How does a nanobody grip a surface where greasy side chains lie right beside charged and polar ones? Our target, a ketosteroid isomerase-like protein from Paraliobacillus, offers methionines and aromatic rings to pack against, along with polar groups that are costly to bury without a partner. Every structure and outcome here comes from computation, with no laboratory measurement behind it.

The target sequence is: MDKHIFFQQFNEALMKGDLSFILASVTDDVSWTMIGNDVIEGKDKLANVLGSMDHTMEYNVKLDHIIIQDLEAAVNGTIEVTTSLNELKTYGFCDIYLLNNKVDGKIKEIKSYVIQQ

The starting nanobody is: QVQLVESGGGLVQAGDSLRVSCAGSGFSLSYFALGWFRQAPGKEREFVASITRRGSTYYADSVRGRFTISRDNAESMMYLQMNSLKPEDTAVYYCAAQDFDFFFQSGDKFYDYWGQGTQVTVSS

Numbering runs sequentially along each chain, without an antibody scheme. Initially, the binder's CDR1 rests on target Ser84 and Leu85, CDR2 reaches target Asp54, and CDR3 supplies a run of phenylalanines. We compare each mutant with the baseline, the best design so far.

## Mutant 1: G107V and K109R

The G107V and K109R mutations boost predicted affinity for the target. In CDR3, Gly107 only grazes target Asn37, whereas valine packs against it and target Met34. Arg109 keeps lysine's hydrogen bond to the target's Val114 backbone. The added packing plausibly helps, though we cannot separate the mutations. Both enter the baseline.

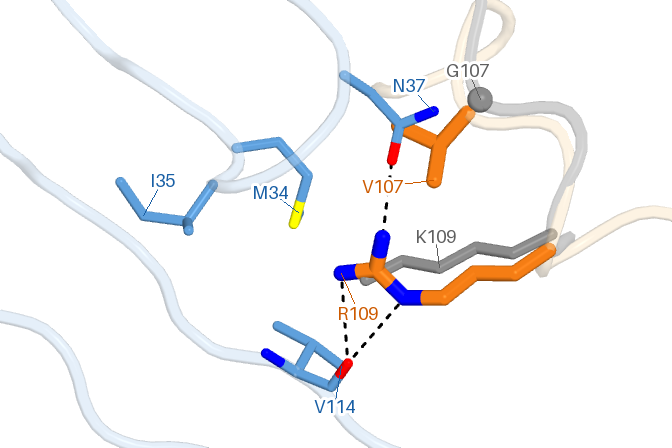
G107V and K109R near target Met34, Ile35, Asn37 and Val114, with old side chains gray, new ones orange and target residues blue. Throughout, dashed lines are the polar contacts of just the one model drawn; the text goes by what most predictions agree on, which may be fewer bonds.

## Mutant 2: Y31D and D101G

Following Y31D and D101G, the binder is expected to bind less tightly. Tyr31 packs on target Ser84 and Leu85; aspartate reaches only Ser84, and binder Phe27 and Phe32 also lose Leu85. Gly101 exchanges a backbone hydrogen bond to target Tyr59 for one to target Asp54. Uncovering the leucine may be part of the cost.

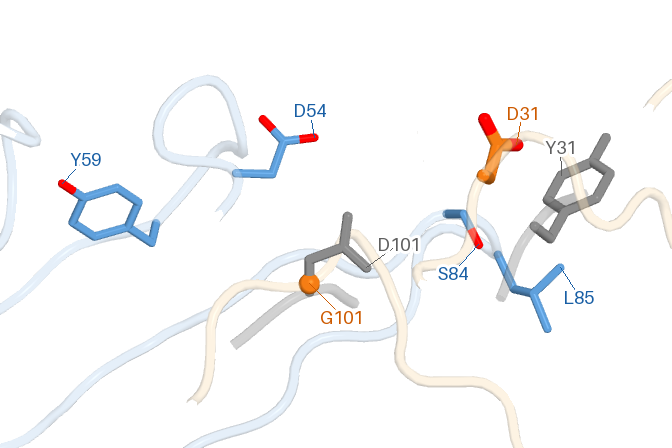
Y31D and D101G with target Asp54, Tyr59, Ser84 and Leu85.

## Mutant 3: Y31K and D108N

Variant Y31K/D108N is predicted to be affinity-lowering. Lys31 retains the backbone hydrogen bond to target Ser84 but not the ring's packing, while Asn108 loses aspartate's hydrogen bond to target Asn37. Either loss could matter.

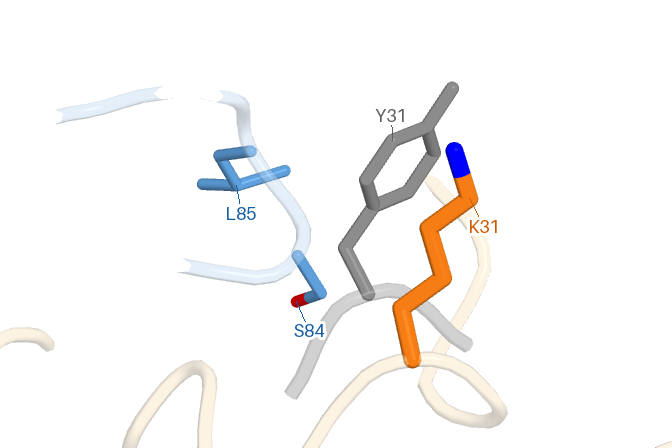
Y31K beside target Ser84 and Leu85.

## Mutant 4: A33N

The A33N mutation spares predicted affinity. Neither side chain at this CDR1 position makes steady contact with the target, which probably explains the indifference. We keep alanine.

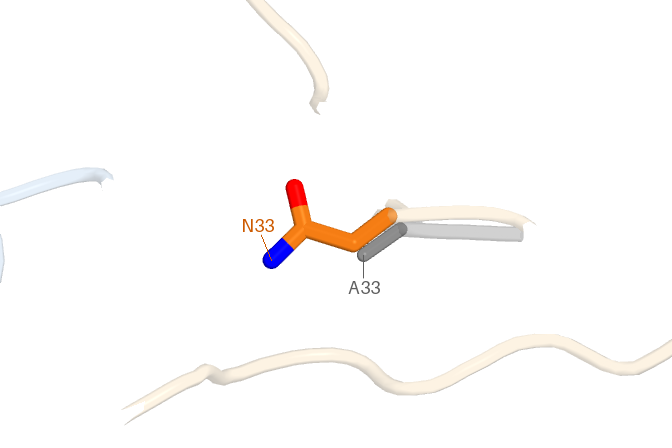
A33N, with no target residue close enough to draw.

## Mutant 5: T52N

Following T52N, the binder is expected to bind about as tightly as the baseline. In CDR2, threonine just brushes target Ser52, while asparagine hydrogen-bonds to its backbone. Elsewhere, contacts with target Asp54 and Asp38 are lost, perhaps offsetting the gain. Threonine stays.

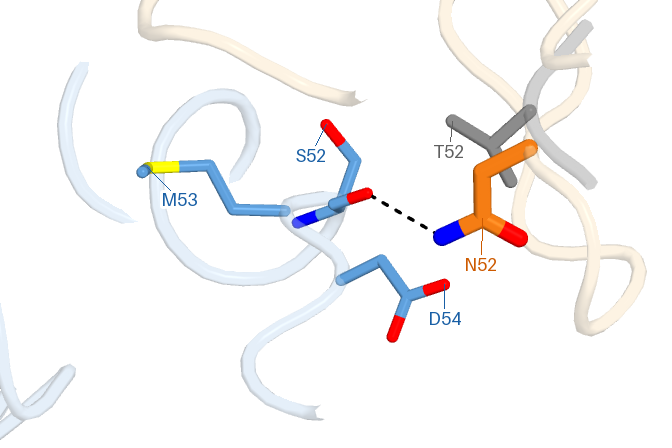
T52N near target Ser52, Met53 and Asp54.

## Mutant 6: F102L and Q105P

Variant F102L/Q105P is predicted to be affinity-enhancing. Leu102 keeps phenylalanine's contacts with target Met15 and Tyr59 and adds Ile79. Gln105 has no steady partner, but proline packs on target Val49 and may stiffen CDR3. Binder Thr52 also gains a hydrogen bond to target Asp54. A closer hydrophobic fit is a reasonable reading, and both mutations carry forward.

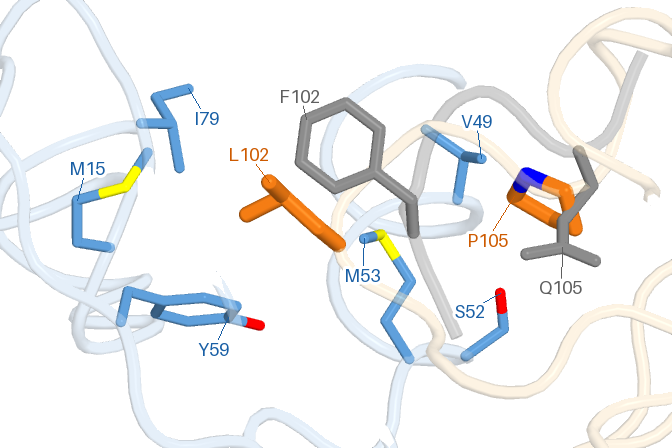
F102L and Q105P among target Met15, Val49, Ser52, Met53, Tyr59 and Ile79.

## Mutant 7: D99W and P105R

The D99W and P105R mutations severely compromise predicted affinity. In the baseline, Asp99 hydrogen-bonds to target Thr83 and Ser84 and forms a salt bridge with target Lys89, while Pro105 covers target Val49. The mutant cannot be placed reliably, so we cannot read its contacts. Bulk in a polar network and charge on a greasy patch are both suspects.

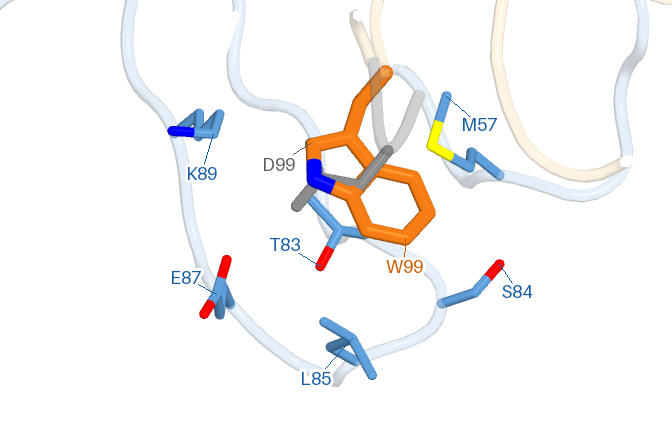
D99W with target Met57, Thr83, Ser84, Leu85, Glu87 and Lys89.

## Mutant 8: R54K and F104L

Following R54K and F104L, the binder is expected to bind less tightly. Lys54 stays on target Asp54 but loses arginine's packing on target Thr56. Leu104 keeps target Ile40 and Val49 but misses Trp32, which phenylalanine reaches. Both replacements may simply be too small.

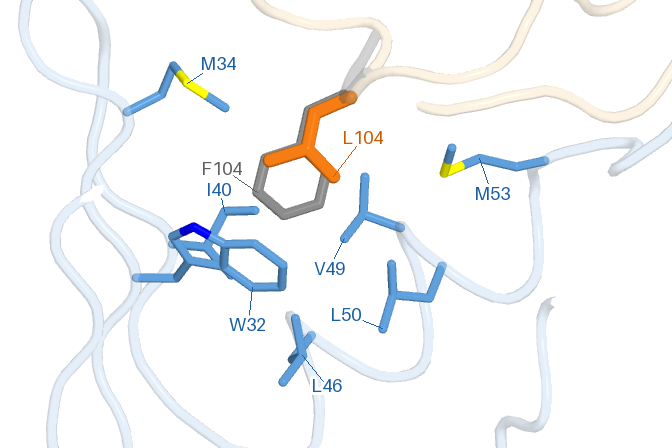
F104L among target Trp32, Met34, Ile40, Leu46, Val49, Leu50 and Met53.

## Mutant 9: F32Y and T52D

Variant F32Y/T52D is predicted to be affinity-lowering. Tyr32 packs on target Leu85 just as phenylalanine does. Asp52, however, loses threonine's hydrogen bond to target Asp54, and binder Arg53 and Arg54 lose their backbone bonds there. Repulsion between the aspartates is a plausible cause, though the tyrosine may contribute.

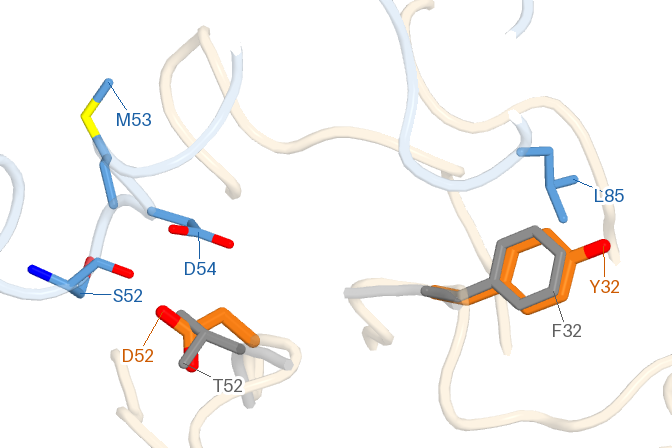
F32Y and T52D with target Ser52, Met53, Asp54 and Leu85.

## Mutant 10: T52N and D112T

The T52N and D112T mutations spare predicted affinity. Asn52 trades target Asp54 for the backbone of target Ser52, and Thr112 replaces a salt bridge to target Lys89 with a hydrogen bond. Neutral polar substitutes appear adequate here, but the baseline is unchanged.

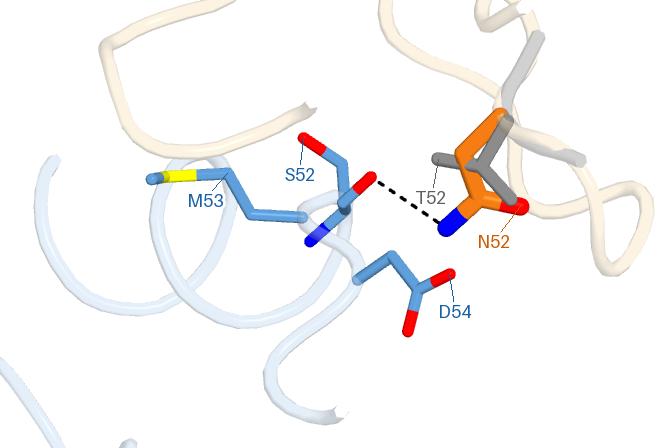
T52N beside target Ser52, Met53 and Asp54.

## Mutant 11: F100V

Following F100V, the binder is expected to bind more tightly. Phe100 touches target Met57, Val81, Lys89 and Tyr91, while valine packs only on target Thr83. So why the gain? Look next door: binder Asp101 now hydrogen-bonds to target Thr56 and the Met57 backbone, and no longer sits close to the like charge of target Asp54. Removing the ring seems to let its neighbor settle. Valine joins the baseline.

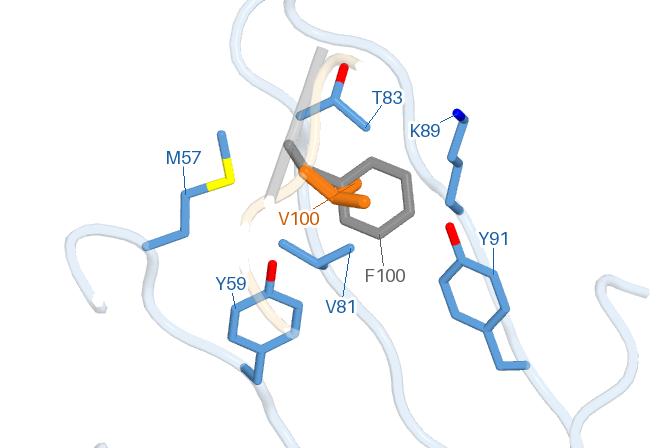
F100V among target Met57, Tyr59, Val81, Thr83, Lys89 and Tyr91.

## Mutant 12: Y31D and D101G

Variant Y31D/D101G, on this baseline, is predicted to be strongly affinity-lowering. Asp31 again gives up target Leu85. Gly101 makes only backbone bonds, losing aspartate's side-chain bonds to target Thr56, Met57 and Tyr59. The penalty is larger than before, probably because Asp101 now has more to lose.

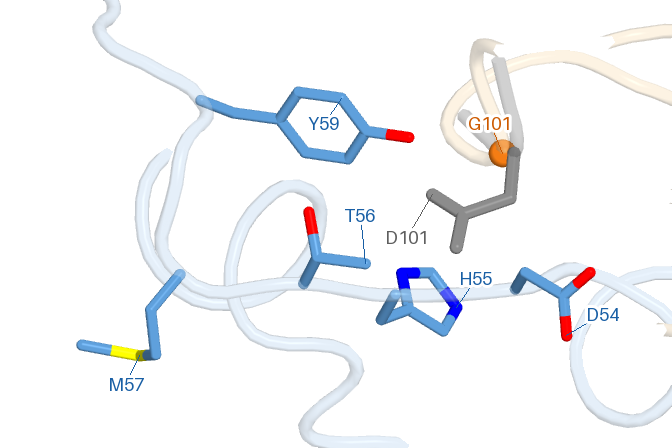
D101G with target Asp54, His55, Thr56, Met57 and Tyr59.

## Mutant 13: S56N and D101G

The S56N and D101G mutations sharply compromise predicted affinity. In CDR2, Asn56 swaps serine's packing on target Ser52 for a hydrogen bond to the target's Gly51 backbone. Gly101 again abandons the aspartate's network, bonding only to target Asp54. With Tyr31 intact this time, suspicion falls on the shared glycine.

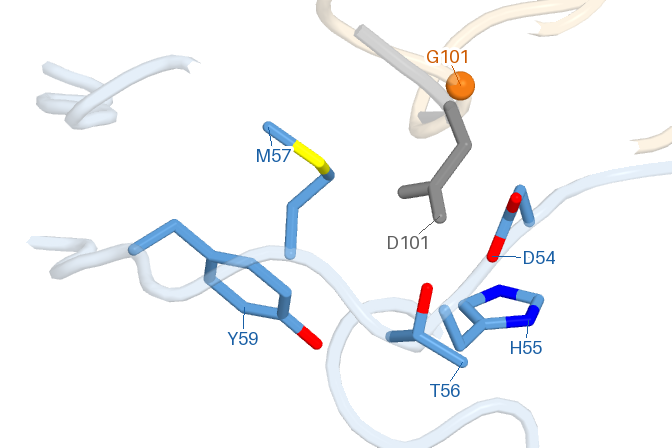
D101G beside the target stretch from Asp54 to Tyr59.

## Mutant 14: T57I and F110Y

Following T57I and F110Y, the binder is expected to bind less tightly. Binder position 57 merely skims target Ser52 either way. Phe110 packs on target Met34, Tyr91 and Val114; tyrosine gives that up for a hydrogen bond to the Val114 backbone. Satisfying the hydroxyl may pull the ring off its hydrophobic seat.

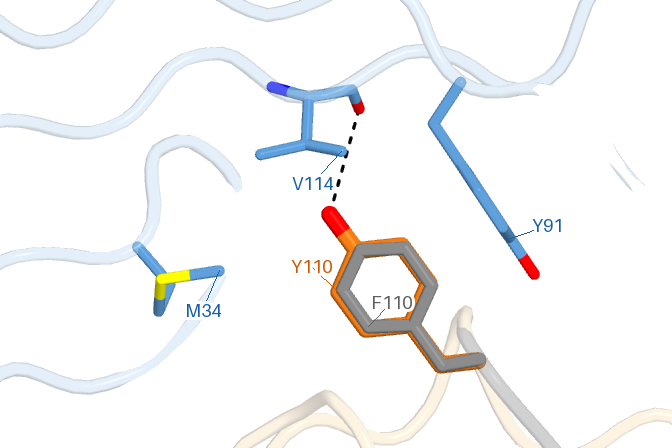
F110Y with target Met34, Tyr91 and Val114.

## Mutant 15: D101R

Variant D101R is predicted to be strongly affinity-lowering. Arginine loses the hydrogen bonds to target Thr56, Met57 and Tyr59 and makes only glancing contacts, while CDR2 loses hydrogen bonds to target Asp54. This single mutation isolates position 101: despite the nearby target acid, the site seems to need a short hydrogen-bond acceptor.

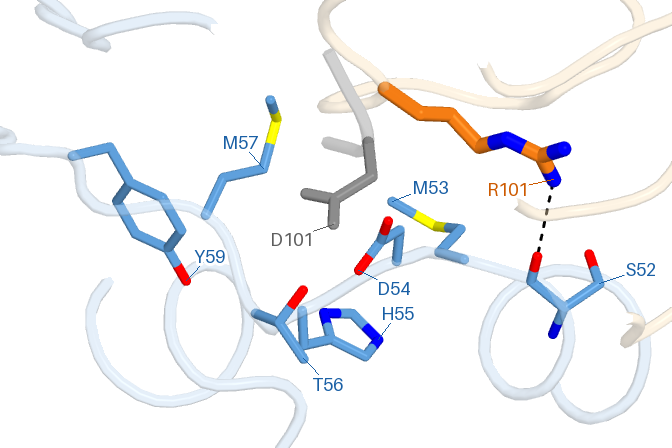
D101R facing target Ser52 through Met57, and Tyr59.

## Mutant 16: Y31R and T52D

The Y31R and T52D mutations greatly compromise predicted affinity. Arg31 still touches target Leu85 and bonds to the Ser84 backbone, but loses tyrosine's packing on that serine. Asp52 leaves target Asp54 for target Ser52, and the neighboring binder arginines again lose their backbone bonds. Charge repulsion may recur, though the contacts do not explain the size of the drop.

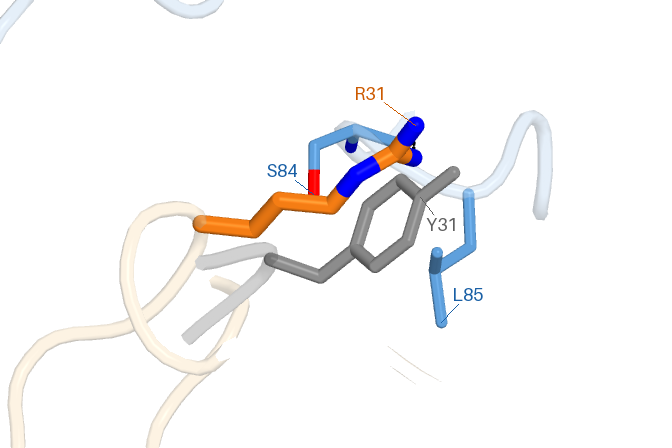
Y31R beside target Ser84 and Leu85.

## What this target wants

The best design overall is mutant 11, which carries F100V, F102L, Q105P, G107V and K109R. It has a confidently modelled interface and is predicted to bind far better than the start.

Its sequence is: QVQLVESGGGLVQAGDSLRVSCAGSGFSLSYFALGWFRQAPGKEREFVASITRRGSTYYADSVRGRFTISRDNAESMMYLQMNSLKPEDTAVYYCAAQDVDLFFPSVDRFYDYWGQGTQVTVSS

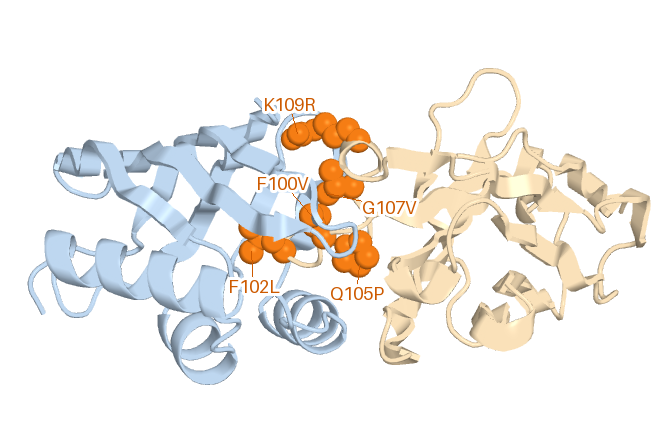
The final complex, with the target pale blue, the binder pale orange and side chains that differ from the start as orange spheres.

The predictions favor a CDR3 that combines polar anchors with fitted hydrophobic packing. The clearest anchor is binder Asp101, bonding to target Thr56, Met57 and Tyr59, with a compact valine beside it at position 100. Binder Asp99, facing target Thr83, Ser84 and Lys89, looks like another, although it is never mutated alone.

For packing, where the evidence comes from paired mutations, they favor Leu102, Pro105 and Val107 on the binder, phenylalanines at 104 and 110, and Tyr31 over target Leu85. Binder position 52 accepts a small, neutral polar side chain, and positions 33 and 112 show some tolerance.

They disfavor glycine or arginine at binder position 101 and, less certainly, charge at 31 or 105, an acid at 52, bulk at 99, a smaller side chain at 104 and a hydroxyl at 110. Above all, they favor side chains that leave their neighbors room to fit, even at the price of fewer contacts of their own.